# Shaping a nanobody against a TetR family regulator

The target is a TetR family transcriptional regulator, and the sequence used may cover only one domain. Its binding site is a mostly helical surface with adjoining loops, where hydrophobic side chains lie among charged ones.

Target sequence: MGRPPGFDKDKVIQAVERQFRRSGYAGTSVDDIAKAGGLGRGSLYAAFGDKSKLYLRTLGAYCDRNEAAWAAVLEGPDGTALERLHAYLVKSARVVHDDPDRLGCMVTGFVVEGVDHDPQASARVRQALMRIEGSLTGCVQAAQRHGDLDPEADATGISQLLMAINRGMEVLAKGGLDAVALQRVADQAFEGLPLTARARSQQASRPVVSDAS

Starting binder, a 126-residue nanobody: QVQLQESGGGLVMTGGSLRLSCAVSGRAVFINSMAWFRQAPGKEREFVSGMFLALGRTYSADSVKDRFTISRDKTKNTVYLQMNSLKPEDTAVYYCAALDYDGAFNIDDPSRYNYWGQGTQVTVSS

Computed backbone of the complex, before any changes:
């Protein structure tokens, strides 16, 4: 008969994550963390260390999920790469639906707060951004190989533009921009991609066939 | 939730035509793709034809791509499968399926689809 753990560390990390997303690192007190996690200060320090270590662990878990979620959208066969780039933009615009409390992305929040002196947190955020950019670049290149995007276009530049647009949407959503406006951003960003003539001719569904017989 | 209703199935002679319809209702704002699958008795459910809704691009199984056409009527929120030159081996229950943007983008993999209709029987007689 095994002994149960005293508390579920993963559930505590998720609760504290919401607090850090709401108030940032600097704006979250140790008392806020203890309340969010449902623990006393002593238990919190014993399990996780100080505020800085807890933030880093929370940030790491968030980055892991965020990277995996975007990889699931962007990675796939060459033949659907254009649809996956479109989905990246549409899913980015859904942030108002997926984050109704407007807490914001923890990665973007870290960058915007700009007061981090912890080299490990900075390195983790840089790694997360590089990994997502890599997934985007791979998807752009897949679309180029399939003949959906201009093979001479700058795949890295396109990927950086798309990532900048995604981060901009997160910021604007937190500032109150609604789902309709965010979808308009996604539509315009997609229209800006260097689609080949073949890809443009394939975009529309066929008309409904009349039952004349 | 998203709800799918198929119609248009029935009995048809070899060489004939049918048009299946799939009406989409409920919360459909972020549906990524829709597809038709079919299942003959004793066989696994197989992909027939699918469409990525936003871009309108279509994909069909090799066995039907010259005979079956998927299309969409945005004004009626309905997806169609036009089936021409029907053969006895096309006899099956045809299912409409939908995949939202939270799912994977494998249009021909039935395990990826979130929402399914009840199916409509197509029987092709000699």
């Amino acid at each position: 008969m095994g002994r149960p753990p005293g508390f579920d560390k993963d559930k505590v990390i998720q609760a504290v994550e919401r607090q850090f997303r709401r108030s940032g690192y600097a704006g979250t007190s140790v008392d806020d963390i203890a309340k969010a996690g449902g623990l006393g200060r002593g238990s919190l320090y014993a399990a996780f260390g100080d505020k800085s270590k807890l933030y880093l662990r929370t940030l790491g878990a968030y980055c892991d999920r965020n990277e995996a979620a975007w990889a699931a959208v962007l990675e796939g066969p060459d033949g659907t790469a254009l649809e996956r780039l479109h989905a990246y933009l549409v899913k980015s615009a859904r942030v108002v639906h997926d984050d109704p409390d407007r807490l914001g992305c923890m990665v973007t929040g870290f960058v915007v707060e700009g007061v981090d002196h912890d080299p490990q947190a900075s390195a983790r955020v840089r790694q997360a951004l590089m990994r997502i950019e890599g997934s985007l670049t791979g998807c752009v290149q897949a679309a180029q190989r399939h003949g959906d995007l201009d093979p001479e276009a700058d795949a890295t530049g396109i990927s950086q533009l798309l990532m900048a647009i995604n981060r901009g949407m997160e910021v604007l959503a937190k500032g109150g921009l609604d789902a309709v406006a965010l979808q308009r951003v996604a539509d315009q960003a997609f229209e800006g991609l260097p689609l080949t003539a073949r890809a443009r001719s394939q975009q529309a569904s066929r008309p409904v066939v009349s039952d004349a017989s | 939730q998203v709800q799918l209703q198929e119609s248009g199935g029935g009995l048809v002679m070899t060489g004939g035509s049918l048009r299946l319809s799939c009406a989409v209702s409920g919360r459909a704002v972020f549906i990524n793709s829709m597809a038709w699958f079919r299942q003959a008795p004793g066989k696994e459910r197989e992909f027939v034809s699918g469409m990525f809704l936003a871009l309108g691009r279509t994909y069909s199984a090799d066995s039907v791509k010259d005979r079956f056409t998927i299309s969409r009527d945005k004004t009626k929120n309905t997806v169609y499968l036009q089936m021409n030159s029907l053969k006895p081996e096309d006899t099956a229950v045809y299912y409409c399926a939908a995949l939202d943007y939270d799912g994977a983008f494998n249009i021909d993999d039935p395990s990826r689809y979130n929402y399914w209709g009840q199916g409509t029987q197509v029987t092709v007689s000699s």

Residues are numbered sequentially along each chain, without an antibody numbering scheme. All structures and binding outcomes here are computed rather than measured. Each design is compared with its parent, the best design up to that point.

## 1. R27L, F30Y, Y59N and D102K

These substitutions span all three binder CDRs. In the parent, R27 grazes target H97, F30 rests on target R94, Y59 hydrogen-bonds to the backbone of target G79, and D102 forms a salt bridge with target K91.

The combination is predicted to reduce affinity and is dropped. No reliable pose emerges. A lysine facing target K91 could be repelled, but the effects of the substitutions cannot be separated.

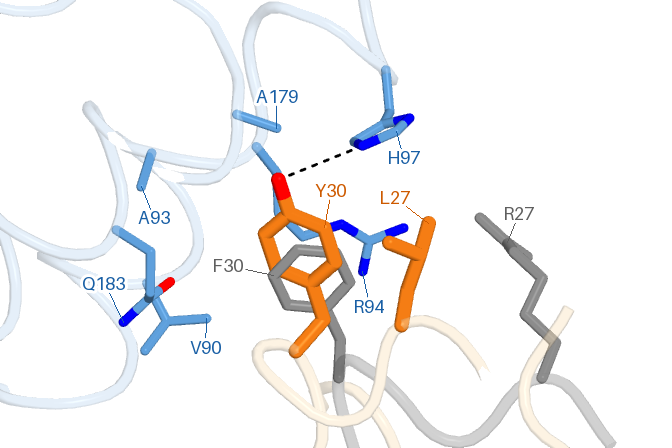
F30Y and R27L near target V90, R94 and H97, with old side chains in gray, new ones in orange and target residues in blue. Here and below, any dashes link polar atoms that lie close in one sampled model; the text counts only contacts that most of the models share.

## 2. L55H

Binder L55, in CDR2, nestles against target L82, E83, H86 and F190. With histidine here, the modelled association is disfavored relative to the parent, so leucine stays. The variant cannot be placed with confidence. A polar ring probably suits this largely hydrophobic patch less well than an aliphatic side chain.

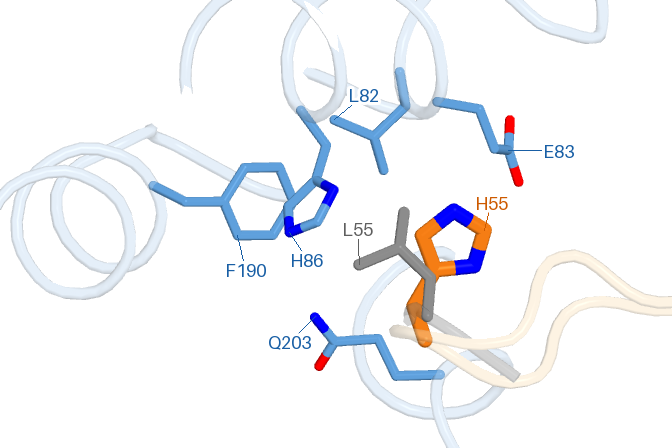
L55H laid onto the parent's pose, among target L82, E83, H86 and F190.

## 3. R27L

Binder R27, the CDR1 residue that skims target H97, now changes alone. The prediction is affinity parity, and the parent is retained. Leucine makes no lasting contact, which suggests that the position is peripheral and that the loss in design 1 involves the other substitutions.

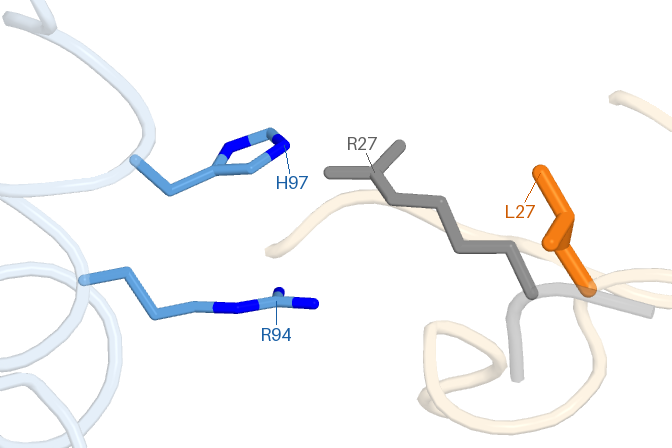
R27L beside target R94 and H97.

## 4. Y101N

In CDR3, binder Y101 lies against target A87 and V90. Y101N is predicted to preserve affinity and is not carried forward. Asparagine finds no steady partner, and the pose shifts. The ring's packing appears dispensable here, though the shift may compensate for its removal.

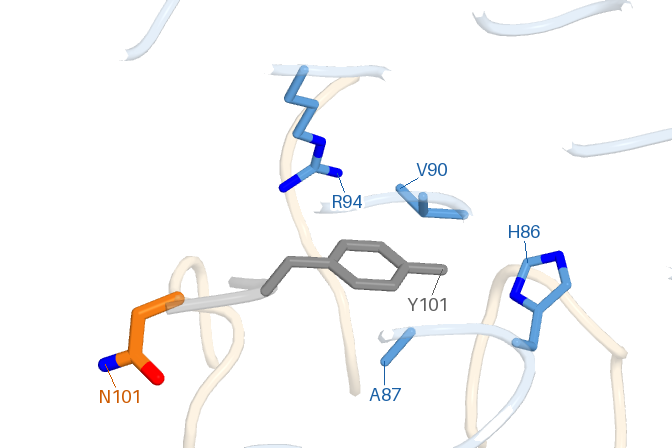
Y101N with target H86, A87, V90 and R94.

## 5. F30D

Binder F30, in CDR1, leans its ring on target R94. For the binder carrying F30D, the computed association is favored over the parent, and this design becomes the new parent. D30 forms a salt bridge with the same arginine. A complementary charge likely makes better use of that basic side chain than aromatic packing does.

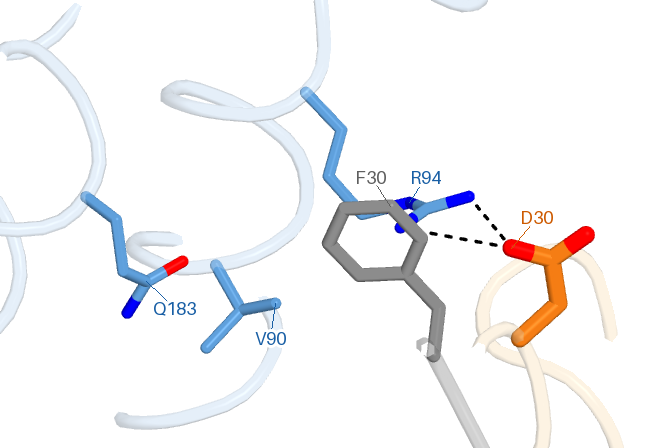
F30D with target V90, R94 and Q183.

## 6. V29S

The neighboring binder residue, V29, only brushes target R94. V29S comes out level with the parent in predicted affinity, so valine remains. S29 hydrogen-bonds to R94 through its backbone, an interaction that does not call for a serine side chain and seems to add little.

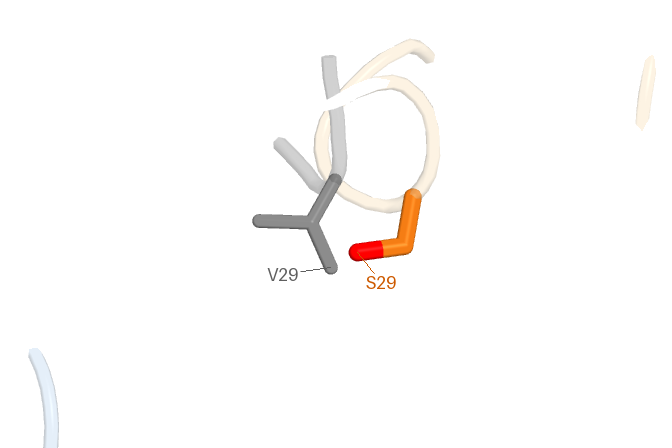
V29S, with no target residue near enough to be drawn.

## 7. F52Y

Binder F52, in CDR2, sits against target T80 and E83. F52Y is predicted to enhance affinity and joins F30D in the parent.

Y52 packs against target E83 and H86, and hydrogen-bonds to H86 and the backbone of A87. The added hydroxyl plausibly anchors the ring to polar groups on the helix. Elsewhere, binder R57 gains packing with target E83, and binder F105 with target T80 and E83. The binder also gives up the Y59 bond to target G79, Y101 packing with target A87, and the D102 salt bridge to target K91, so the outcome reflects a wider exchange of contacts.

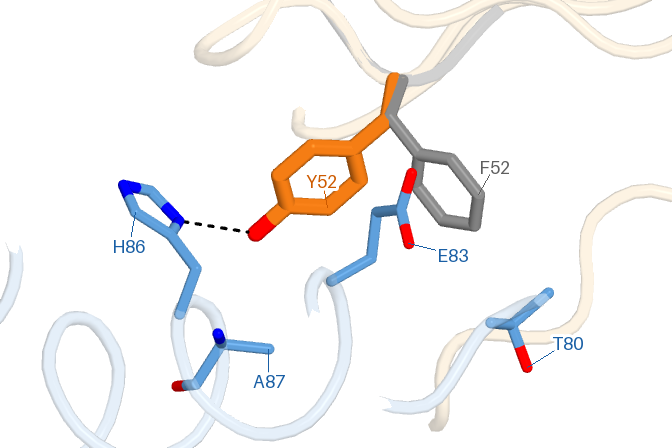
F52Y with target T80, E83, H86 and A87.

## 8. N106F

Binder N106, in CDR3, has no persistent contact with the target. With phenylalanine here, the modelled association is strongly disfavored, and the substitution is discarded. There is no dependable pose, so contacts do not explain the loss. The bulky ring may crowd the nearby target loop or alter the shape of CDR3.

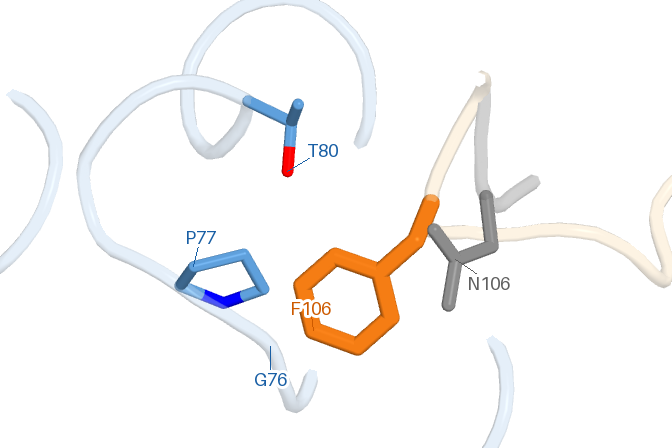
N106F laid onto the parent's pose, near target G76, P77 and T80.

## 9. Y101F

In this parent, binder Y101 packs against target V90 and R94, and its backbone hydrogen-bonds to target K91. Y101F gives predicted affinity parity, and tyrosine stays. F101 keeps the packing without the hydrogen bond. Together with Y101N, this suggests a tolerant position.

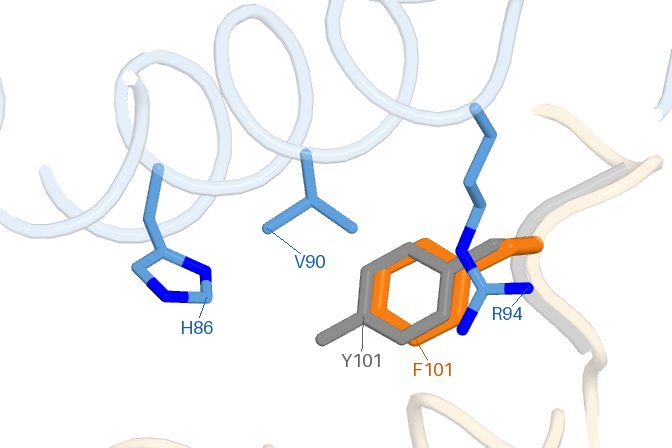
Y101F with target H86, V90 and R94.

## 10. A28T, D30G, Y52F and N114D

Binder A28 in CDR1 and N114 in CDR3 have no steady target partners. Binder D30 pairs with target R94, while Y52 engages target E83, H86 and A87.

The set is predicted to reduce affinity, leaving the parent in place. T28, G30 and D114 make no stable contacts, and F52 returns to target T80 and E83 without the tyrosine's hydrogen bonds. Binder Y59 regains target G79, and binder F105 trades target T80 for A87. Losing the interactions gained in designs 5 and 7 is the likeliest cause, although no substitution is isolated here.

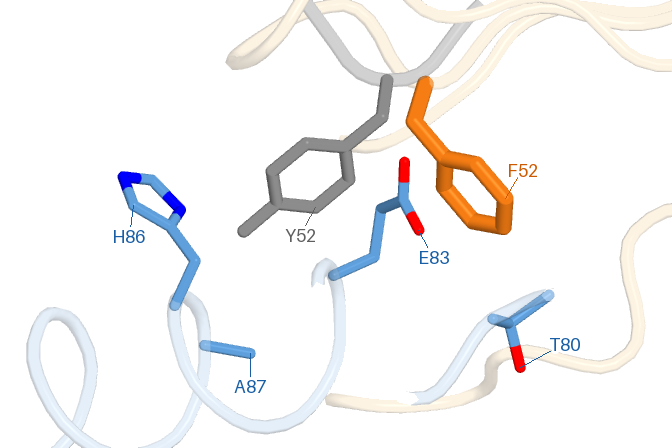
Y52F with target T80, E83, H86 and A87.

## 11. R57K

Binder R57, in CDR2, lies along target L82 and E83 and forms salt bridges with E83 and D148. For the lysine variant, the computed association is heavily disfavored, so arginine is kept. No convincing pose is found. Since the charge is unchanged, the site probably depends on arginine's reach and broad guanidinium group to span the acidic residues.

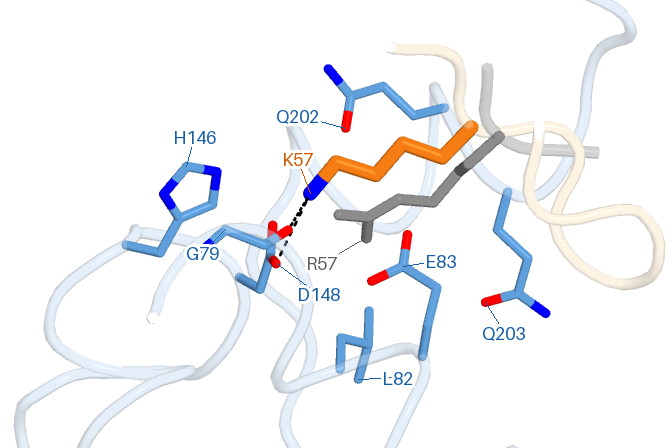
R57K with target L82, E83, D148 and Q202.

## 12. A54V

Binder A54, also in CDR2, makes only glancing contact with target H86. A54V brings a large predicted affinity loss and is set aside. The binder's placement becomes uncertain. One possibility is that a branched side chain does not fit so close to the target and disturbs binder Y52 and L55.

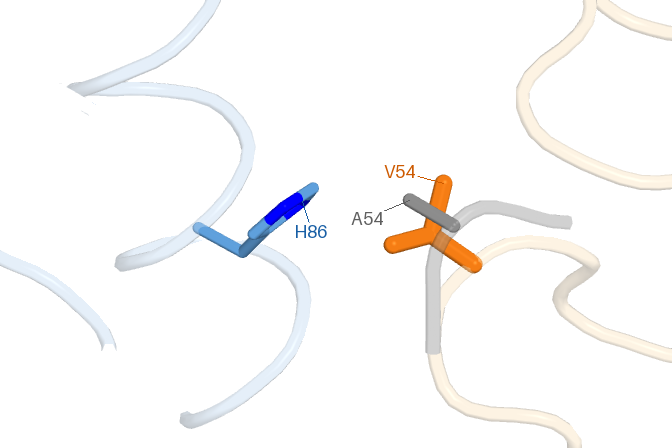
A54V beside target H86.

## 13. N32A, G103T, A104G and D108P

Binder N32 in CDR1 and D108 in CDR3 lack steady target contacts. Also in CDR3, G103 grazes target K91 and A104 rests on target A72.

Together, the substitutions are predicted to enhance affinity, and all four pass into the parent. A32, T103 and P108 hold no lasting contacts, and G104 just reaches target A72 and V73. However, binder Y101 recovers its packing with target A87, and D102 its salt bridge with target K91. A change in CDR3 conformation may be responsible, but no single substitution can take the credit.

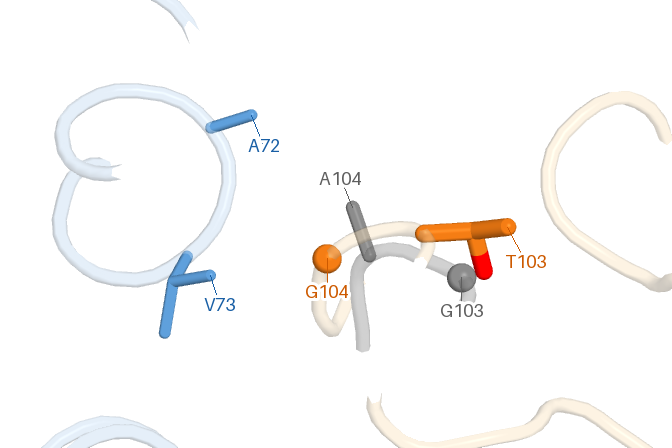
A104G and G103T near target A72 and V73.

## 14. F105G

Binder F105, in CDR3, packs against target T80, E83 and R84. With glycine in its place, the modelled association is favored over the parent, and the substitution is adopted. The pose shifts: the G105 backbone hydrogen-bonds to target T80, and binder N106 gains a hydrogen bond to the backbone of target A72. Removing the ring may let the loop settle where these polar contacts can form.

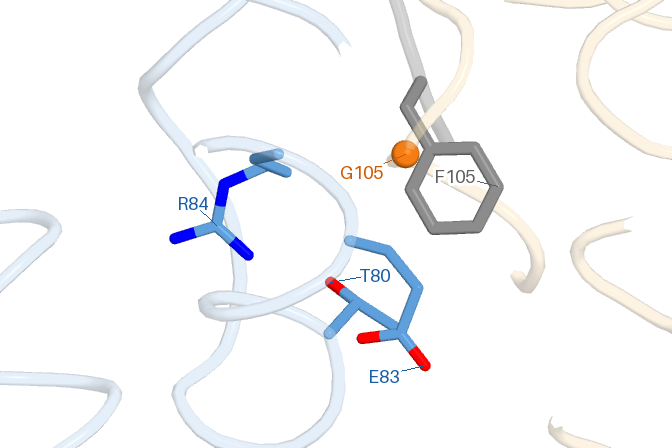
F105G with target T80, E83 and R84.

## 15. R112Y

Binder R112, in CDR3, lightly touches target A72. R112Y shows a large loss of predicted affinity and is not kept. Y112 touches A72 just as lightly, while binder I107 gains packing with target T80 and binder N106 loses its bond to A72. These changes hardly explain the size of the loss. Arginine may support the loop's shape or complement nearby target E75.

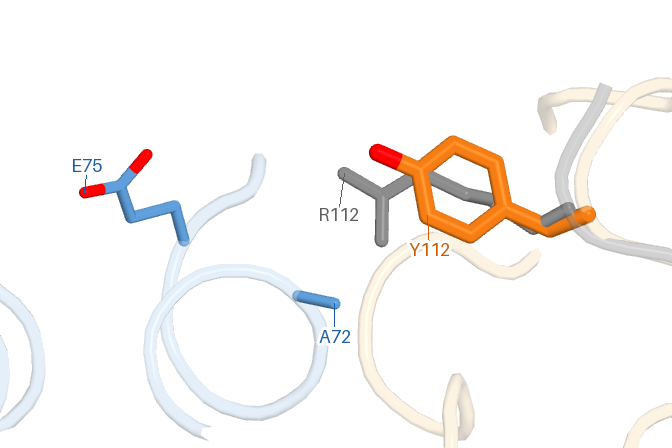
R112Y near target A72 and E75.

## The final design and what the target wants

Design 14 is the best overall, with predicted binding far better than that of the starting nanobody and a confidently modelled interface. It carries F30D, N32A, F52Y, G103T, A104G, F105G and D108P.

Final sequence: QVQLQESGGGLVMTGGSLRLSCAVSGRAVDIASMAWFRQAPGKEREFVSGMYLALGRTYSADSVKDRFTISRDKTKNTVYLQMNSLKPEDTAVYYCAALDYDTGGNIPDPSRYNYWGQGTQVTVSS

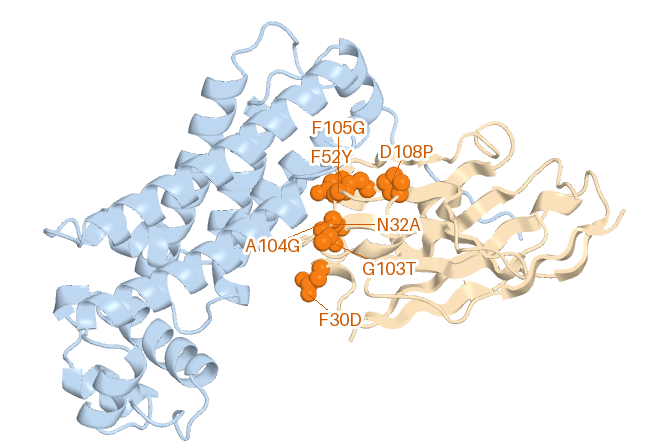
The whole final complex, with the target in pale blue, the binder in pale orange and side chains that differ from the start as orange spheres.

The predictions favor a CDR2 closely matched to the surface around target E83 and H86. That means a hydrogen-bonding tyrosine at binder position 52, a hydrophobic leucine at 55 against target F190, and arginine at 57 to bridge target E83 and D148. Binder Y59 adds contacts with target T80 and E83.

On the basic side of the site, they favor aspartate at binder position 30 opposite target R94. Binder D102 similarly pairs with target K91, although it is never tested alone. In CDR3, they favor glycine at 105 and asparagine at 106, which bond to target T80 and A72.

Binder positions 27, 29 and 101 tolerate the substitutions tried. The predictions argue against histidine at 55, lysine at 57, added bulk at 54, and the aromatic replacements tried at 106 and 112. Positions 54, 106 and 112 show that a residue with little or no direct contact is not necessarily free to change.